Interviewer: The target is a GTP-binding protein from Cuniculiplasma: MISGRLMWKVSLVGDTESGKSSLISRIVFDSEAGSFINKGLLRKKVSFEDDGKNYHAELIFQEIDGFPDNEKLLAGSSAIIIVVDVTKKLNEGEVTKFIKNSQKKGLLILAANKVDRKYEAVTWKEDLEPMAKKFGLNLYMVSAKQPETVNNMVNGISRLLIGRINGKR

The starting minibinder is: DEEEDEEFDRVIEAFFEFLIERYEEGEDPEEAFGAFAARNPDVPYEIFQALFDIFLSWVELEERR

The predicted pose of the binder on its target:
Amino acid sequence: MISGRLMWKVSLVGDTESGKSSLISRIVFDSEAGSFINKGLLRKKVSFEDDGKNYHAELIFQEIDGFPDNEKLLAGSSAIIIVVDVTKKLNEGEVTKFIKNSQKKGLLILAANKVDRKYEAVTWKEDLEPMAKKFGLNLYMVSAKQPETVNNMVNGISRLLIGRINGKR
Amino acid sequence: DEEEDEEFDRVIEAFFEFLIERYEEGEDPEEAFGAFAARNPDVPYEIFQALFDIFLSWVELEERR
């Protein structure tokens, strides 16, 4: 019997070439807990303890180009990671519009990707923090080349999702 | 635990294998879902619903390619 297992759909949205595929690959293939599902679906097992209770969840990842308003693409999302490439100028209007349209579809996370490219950055933490604060989003500065940043994001998302289940904010 | 984890892995993989294969053969996803669920009555409804939502999202992406 597979009782007590949590299933979390994690959607990654963002412009083409924002690094979504590399982030998913880092998450899934950084440990033995990740694997490939048929036809390009990737999953990762996570286990963690919160308030003395053990949780086991399956994260199933889906990469979506752009900032869709299609309800079918985002349906059932537990978390939606908004990936922003720090080497590109932020389209704040587009991202803000997506956030407003998607806040009730799942936990929204803002991921500033490619932070290892210090000399190419044109979008900085100072550009993103006001938006994150305004909409109550967690902001993660990440790079697929810096595994700890990605692990921190995955752990943060998992704890936030558990908090929502337990009635924590 | 380890044995339960392995069984869960097999259920997830079998679910997507079955539904993707039937979809590629032109079968209605709802009918394929119903057939798979009937063969796996011990799996909680919440798990099947979550998996089916993910599968439908996969179908939407495939139809856009």
């Amino acid at each position: 019997m597979i009782s007590g297992r949590l299933m979390w759909k994690v959607s990654l949205v963002g412009d083409t070439e924002s690094g979504k595929s590399s982030l998913i690959s880092r998450i899934v293939f950084d440990s033995e807990a990740g694997s490939f599902i048929n036809k390009g679906l990737l999953r990762k097992k996570v286990s963690f303890e919160d308030d003395g209770k053990n949780y086991h969840a399956e994260l199933i990842f889906q990469e979506i180009d752009g900032f869709p308003d299609n309800e079918k693409l985002l349906a059932g999302s537990s978390a939606i990671i908004i990936v922003v490439d720090v080497t590109k100028k932020l389209n704040e209007g587009e991202v803000t519009k997506f956030i407003k349209n998607s806040q009730k579809k799942g936990l929204l996370i803002l991921a500033a990707n490619k932070v290892d490219r210090k000399y190419e950055a044109v979008t900085w933490k100072e550009d993103l923090e006001p938006m994150a604060k305004k909409f109550g989003l967690n902001l993660y500065m990440v790079s697929a080349k810096q595994p700890e940043t990605v692990n921190n994001m995955v752990n943060g998302i998992s704890r936030l999702l558990i908090g929502r289940i337990n009635g924590k904010r | 635990d380890e044995e339960e984890d392995e069984e869960f892995d097999r259920v997830i993989e079998a679910f997507f294998e079955f539904l993707i294969e039937r979809y590629e053969e032109g079968e209605d996803p709802e009918e394929a879902f119903g057939a798979f669920a009937a063969r796996n009555p011990d799996v909680p409804y919440e798990i099947f619903q979550a998996l089916f939502d993910i599968f439908l999202s996969w179908v939407e992406l495939e139809e856009r390619r």

Designer: All structures and outcomes here are computed predictions, not laboratory measurements.

Interviewer: What happens with Glu7 to Leu plus Phe8 to Asp, in the binder's first helix?

Designer: The modelled interface is about as good, so the starting design remains the baseline. Position 7 hardly engages the target either way. Asp8 gives up the ring's contacts with target Ile2, Met7 and Glu58 but forms a salt bridge with Arg5, which may compensate.

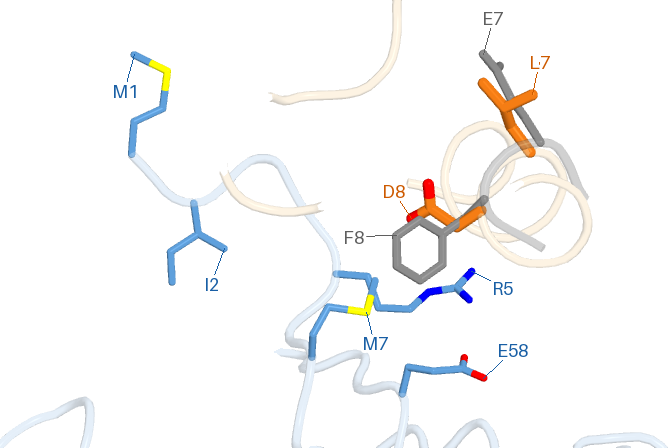
Glu7 to Leu and Phe8 to Asp, with old side chains gray, new ones orange, and target residues including Ile2, Arg5 and Met7 blue. These views use one predicted model apiece and draw its polar contacts as dashes; a bond that most other predictions lack is treated as absent in the text.

Interviewer: And Ala50 to Val, in the third helix?

Designer: The modelled interface improves, making this the baseline. Both residues rest against target Met7, and valine's extra methyl groups probably cover that hydrophobic side chain more fully.

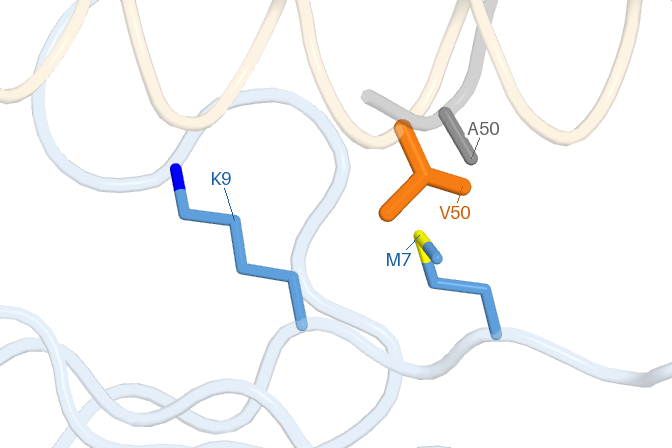
Ala50 to Val, beside target Met7 and Lys9.

Interviewer: What about Arg64 to Asp, near that helix's end?

Designer: Predicted binding holds steady, and Arg64 stays. Arginine only grazes target Asn70 and Leu73, and aspartate only Asn70, so the charge seems unimportant.

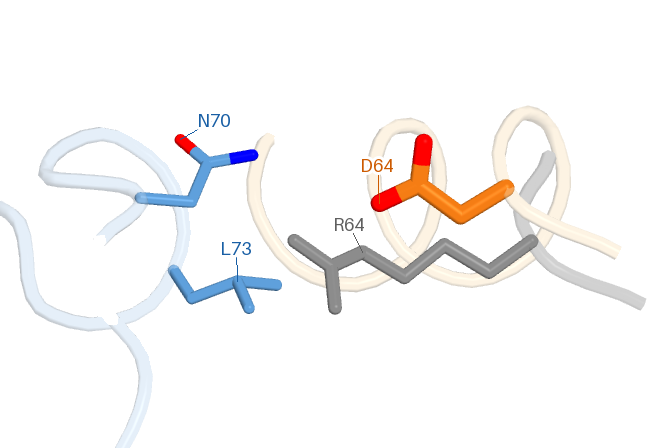
Arg64 to Asp, near target Asn70 and Leu73.

Interviewer: Asp5 to Asn, in the first helix?

Designer: It makes little predicted difference and isn't kept. Salt bridges to target Arg5 and Lys45 give way to a hydrogen bond with Arg5, apparently an adequate substitute.

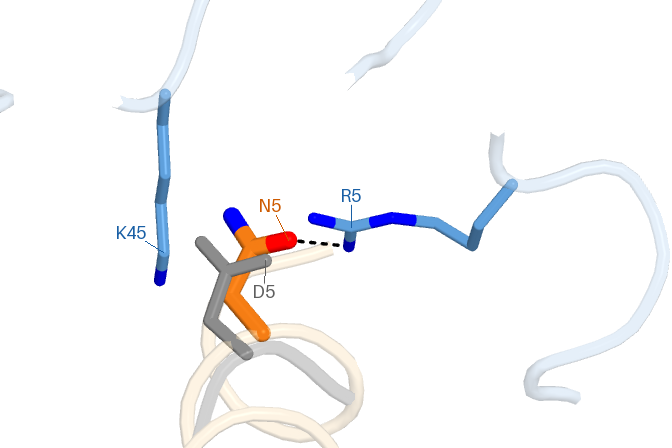
Asp5 to Asn, with target Arg5 and Lys45.

Interviewer: How does Leu61 to Phe fare, late in the third helix?

Designer: This mutant is predicted to bind worse and is dropped. Leucine sits against target Leu73, whereas the ring merely brushes Gln62, Glu63 and Leu73. Shape seems to matter beyond hydrophobicity.

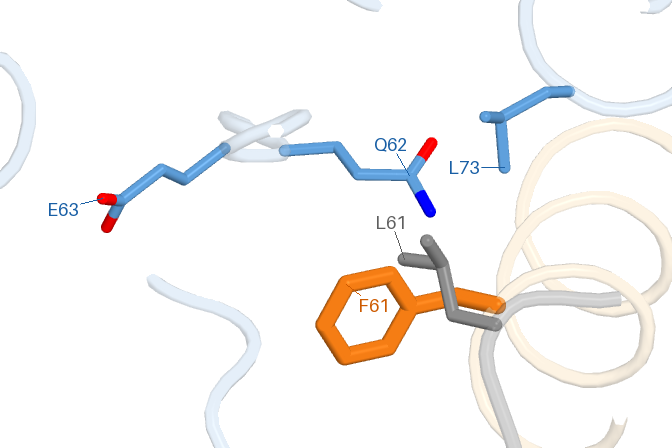
Leu61 to Phe, near target Gln62, Glu63 and Leu73.

Interviewer: Ile12 to Trp, midway along the first helix?

Designer: The modelled interface deteriorates, so Ile12 stays. Isoleucine contacts target Met7 and Ile37. Tryptophan may be too bulky there, though the mutant cannot be placed reliably enough to tell.

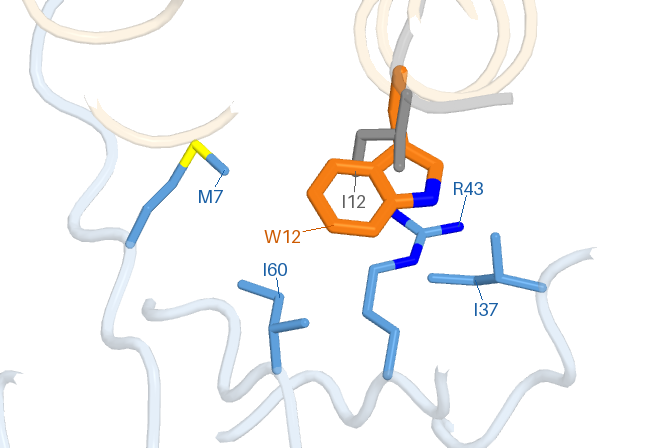
Ile12 to Trp, with target Met7, Ile37, Arg43 and Ile60.

Interviewer: Suppose Asp9 to Glu in the first helix accompanies Leu51 to Phe in the third?

Designer: The pair is predicted to destabilize the complex and is discarded. Glu9 keeps the salt bridge to target Arg43 but loses the one to Lys45. Phe51 reaches target Ile60 as well as Met7, while binder Ile12 loses Met7. Either mutation could be responsible.

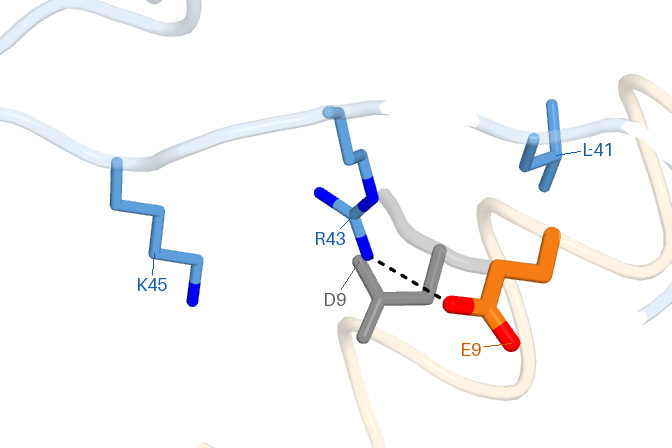
Asp9 to Glu, beside target Arg43 and Lys45.

Interviewer: Back at the binder's tail, Arg64 to Leu?

Designer: Expected binding is similar, leaving the baseline alone. Arginine's glancing contacts disappear, and leucine finds no lasting partner on the target.

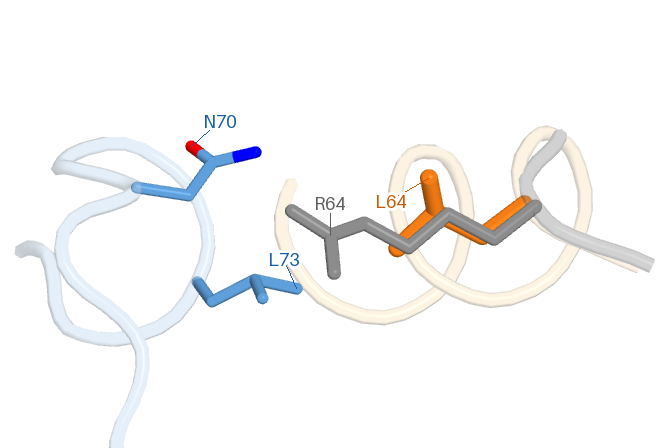
Arg64 to Leu, near target Asn70 and Leu73.

Interviewer: What does Phe8 to Tyr do?

Designer: It is predicted to stabilize the complex and joins the baseline. The ring retains target Ile2 and Arg5 but leaves Met7 and Glu58, while binder Glu13 gains a salt bridge to target Arg43. A hydroxyl may suit these charged surroundings, but the contacts offer no clear explanation.

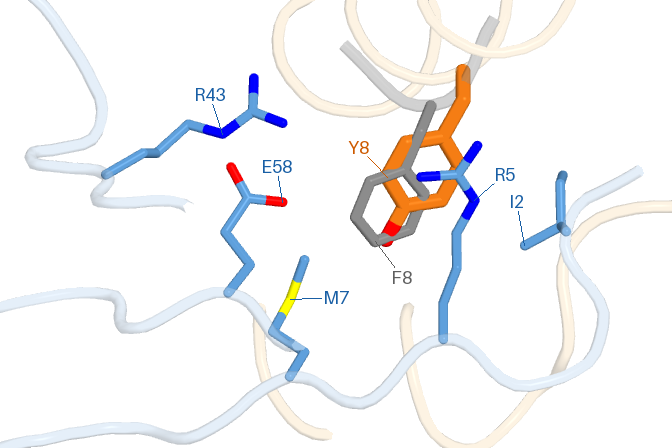
Phe8 to Tyr, among target Ile2, Arg5, Met7 and Glu58.

Interviewer: And Glu60 to Ala, in the third helix?

Designer: This is expected to be a much weaker binder, so Glu60 stays. Glutamate hydrogen-bonds to target Asn70 and lies along Lys72 and Leu73. Alanine keeps only Leu73, suggesting that reach and a polar tip matter here.

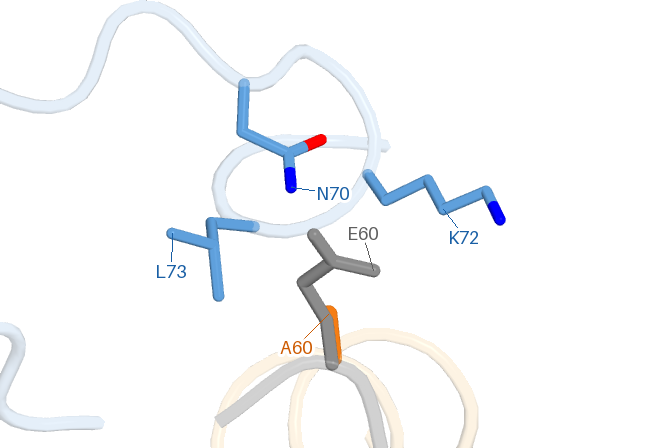
Glu60 to Ala, with target Asn70, Lys72 and Leu73.

Interviewer: Ile12 to Met together with Leu61 to Tyr?

Designer: The modelled interface deteriorates sharply, and neither is kept. In the baseline, Ile12 meets target Met7 and Arg43, and Leu61 meets target Leu73. The mutant's placement is uncertain. Both positions have already fared poorly with larger residues, but these two effects can't be separated.

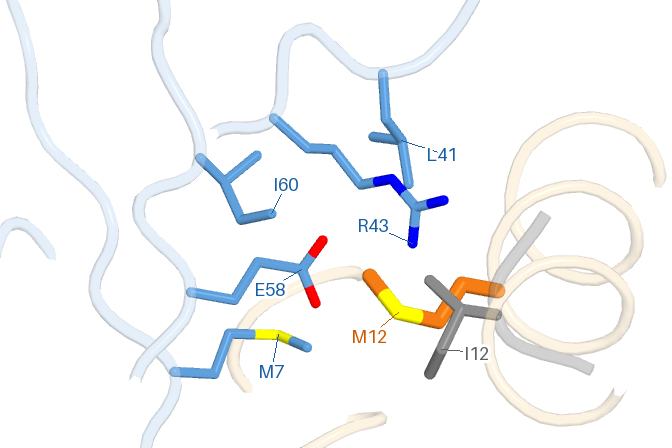
Ile12 to Met, near target Met7, Leu41 and Arg43.

Interviewer: What about Ile54 to Gln, midway along the third helix?

Designer: It is predicted to bind far worse and is dropped. Isoleucine nestles against target Lys9 and Ile60, with a backbone hydrogen bond to Gln62. No dependable arrangement emerges for the mutant, possibly because a polar amide is costly to bury there.

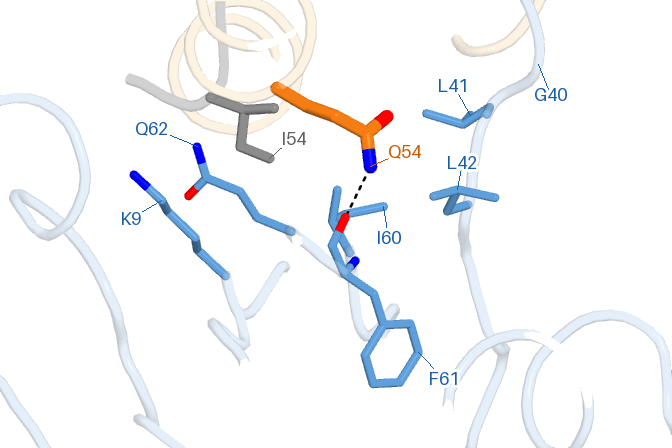
Ile54 to Gln, beside target Lys9, Ile60 and Gln62.

Interviewer: Asp42 to Gln, in a loop, with Asp53 to Phe, in the third helix?

Designer: Together they improve the modelled interface, and both enter the baseline. Asp42 only skims target Ile2, whereas Gln42 makes a backbone-to-backbone hydrogen bond with it. Phe53 covers target Ala75 and Gly76 as aspartate does, perhaps suiting that uncharged patch better. Neither earns the credit alone.

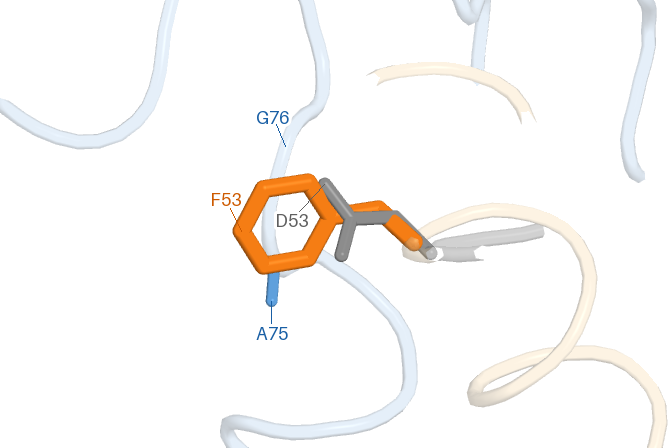
Asp53 to Phe, with target Ala75 and Gly76.

Interviewer: And Arg64 to Pro?

Designer: The prediction is essentially level, so arginine remains. Proline loses the faint contacts with target Asn70 and Leu73. It often disrupts helices, but presumably costs little so near the terminus.

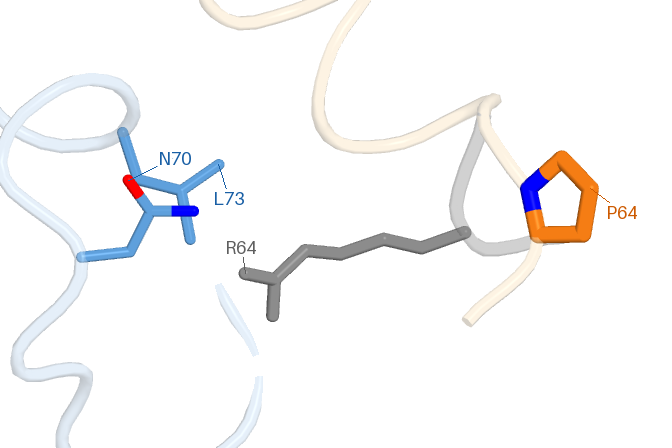
Arg64 to Pro, near target Asn70 and Leu73.

Interviewer: How about Glu4 to Gln, early in the first helix, plus Leu51 to Tyr?

Designer: They are predicted to destabilize the complex greatly, and both are discarded. Position 4 loses target Ile2 and its salt bridge to Arg5. Tyr51 extends beyond target Met7 to Ile37 and Ile60, and binder Gln42 loses its backbone bond. Lost charge, added bulk or both could be the cause.

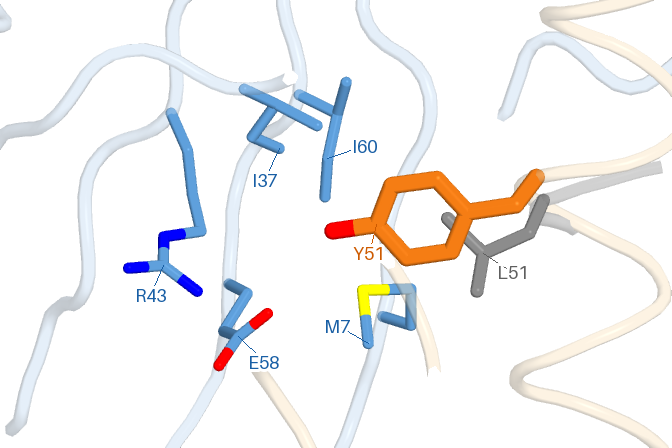
Leu51 to Tyr, among target Met7, Ile37 and Ile60.

Interviewer: What happens with Ile12 to Val?

Designer: This is expected to be a stronger binder and becomes the baseline. Valine keeps target Met7 and adds Arg43. Considering the tryptophan and methionine mutants too, space here appears limited.

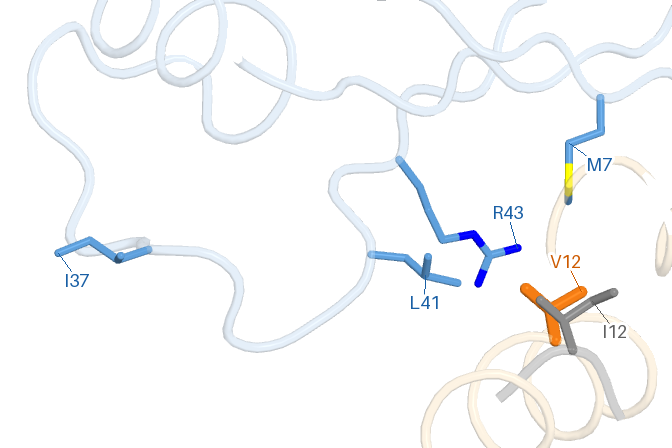
Ile12 to Val, beside target Met7 and Arg43.

Interviewer: Leu51 to Met?

Designer: Predicted binding scarcely moves, and Leu51 stays. Methionine holds on to target Met7 but loses Leu41. A flexible hydrophobic chain of similar size seems acceptable.

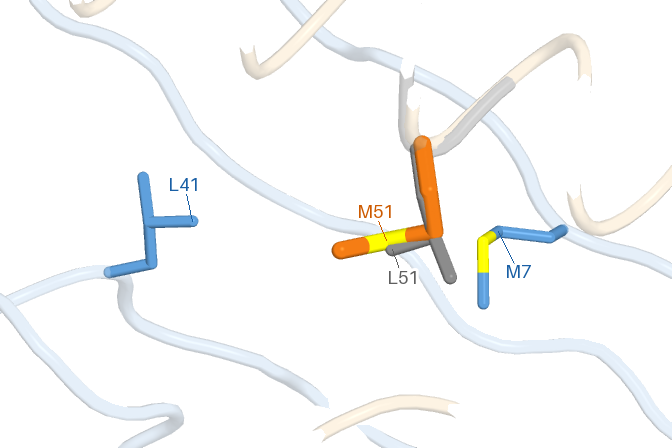
Leu51 to Met, with target Met7 and Leu41.

Interviewer: Glu13 to Asp in the first helix, with Trp58 to Tyr in the third?

Designer: The modelled interface is comparable, so neither is adopted. The shorter acid still pairs with target Arg43, and either ring at 58 makes only marginal contact with target Gln62.

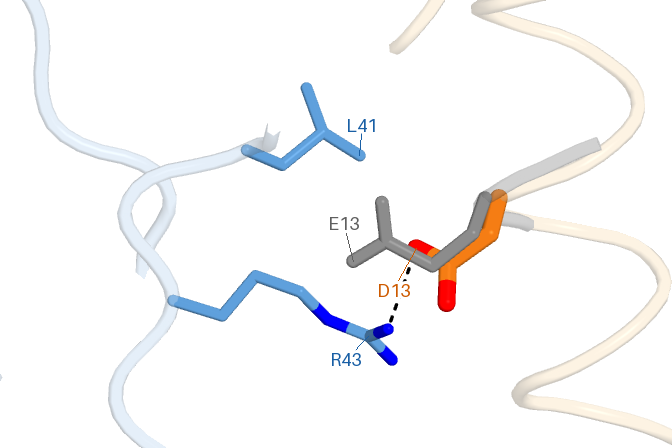
Glu13 to Asp, near target Leu41 and Arg43.

Interviewer: And Ile54 to Val?

Designer: The mutant is predicted to bind better and is kept. Valine preserves the contacts with target Lys9, Ile60 and Gln62, including the backbone hydrogen bond, while binder Val50 now reaches Lys9. Removing a methyl group while staying nonpolar may let the helix settle closer.

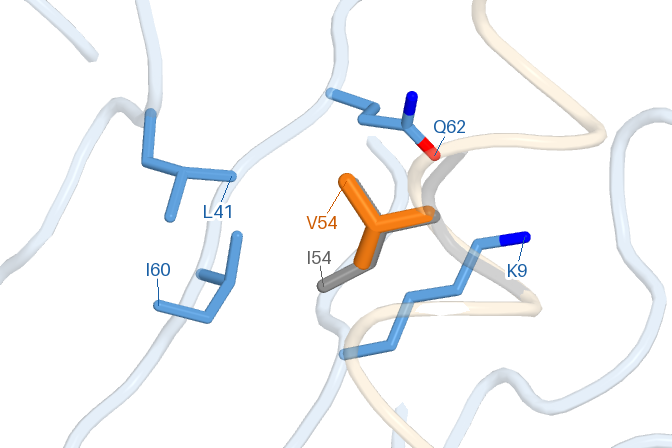
Ile54 to Val, beside target Lys9, Ile60 and Gln62.

Interviewer: Which design comes out best overall?

Designer: The one combining Phe8 to Tyr, Ile12 to Val, Asp42 to Gln, Ala50 to Val, Asp53 to Phe and Ile54 to Val. Its interface is confidently modelled, and it is predicted to bind far better than the start.

Its sequence is: DEEEDEEYDRVVEAFFEFLIERYEEGEDPEEAFGAFAARNPQVPYEIFQVLFFVFLSWVELEERR

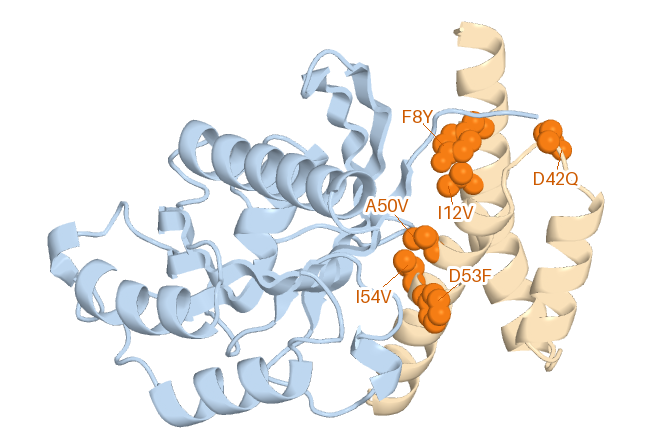
The final complex, with the target pale blue, the binder pale orange and mutated side chains as orange spheres.

Interviewer: So what does this target want from a binder?

Designer: The predictions favor compact hydrophobic residues against the target's strands, around Met7, Lys9, Leu41 and Ile60. That means valine at binder positions 12, 50 and 54, and leucine or methionine at 51.

Around that core, they favor Tyr8 against target Ile2 and Arg5, Glu60 reaching target Asn70, and Leu61 against target Leu73. Gln42 and Phe53 are supported only as a pair. Acids at binder positions 4, 5, 9 and 13 complement target Arg5, Arg43 and Lys45, although the charge at 5 appears dispensable. Position 64 tolerates very different side chains.

The predictions argue against tryptophan at 12, glutamine at 54, alanine at 60 and phenylalanine at 61. Aromatic rings at 51 also look risky, though they appear only alongside other mutations.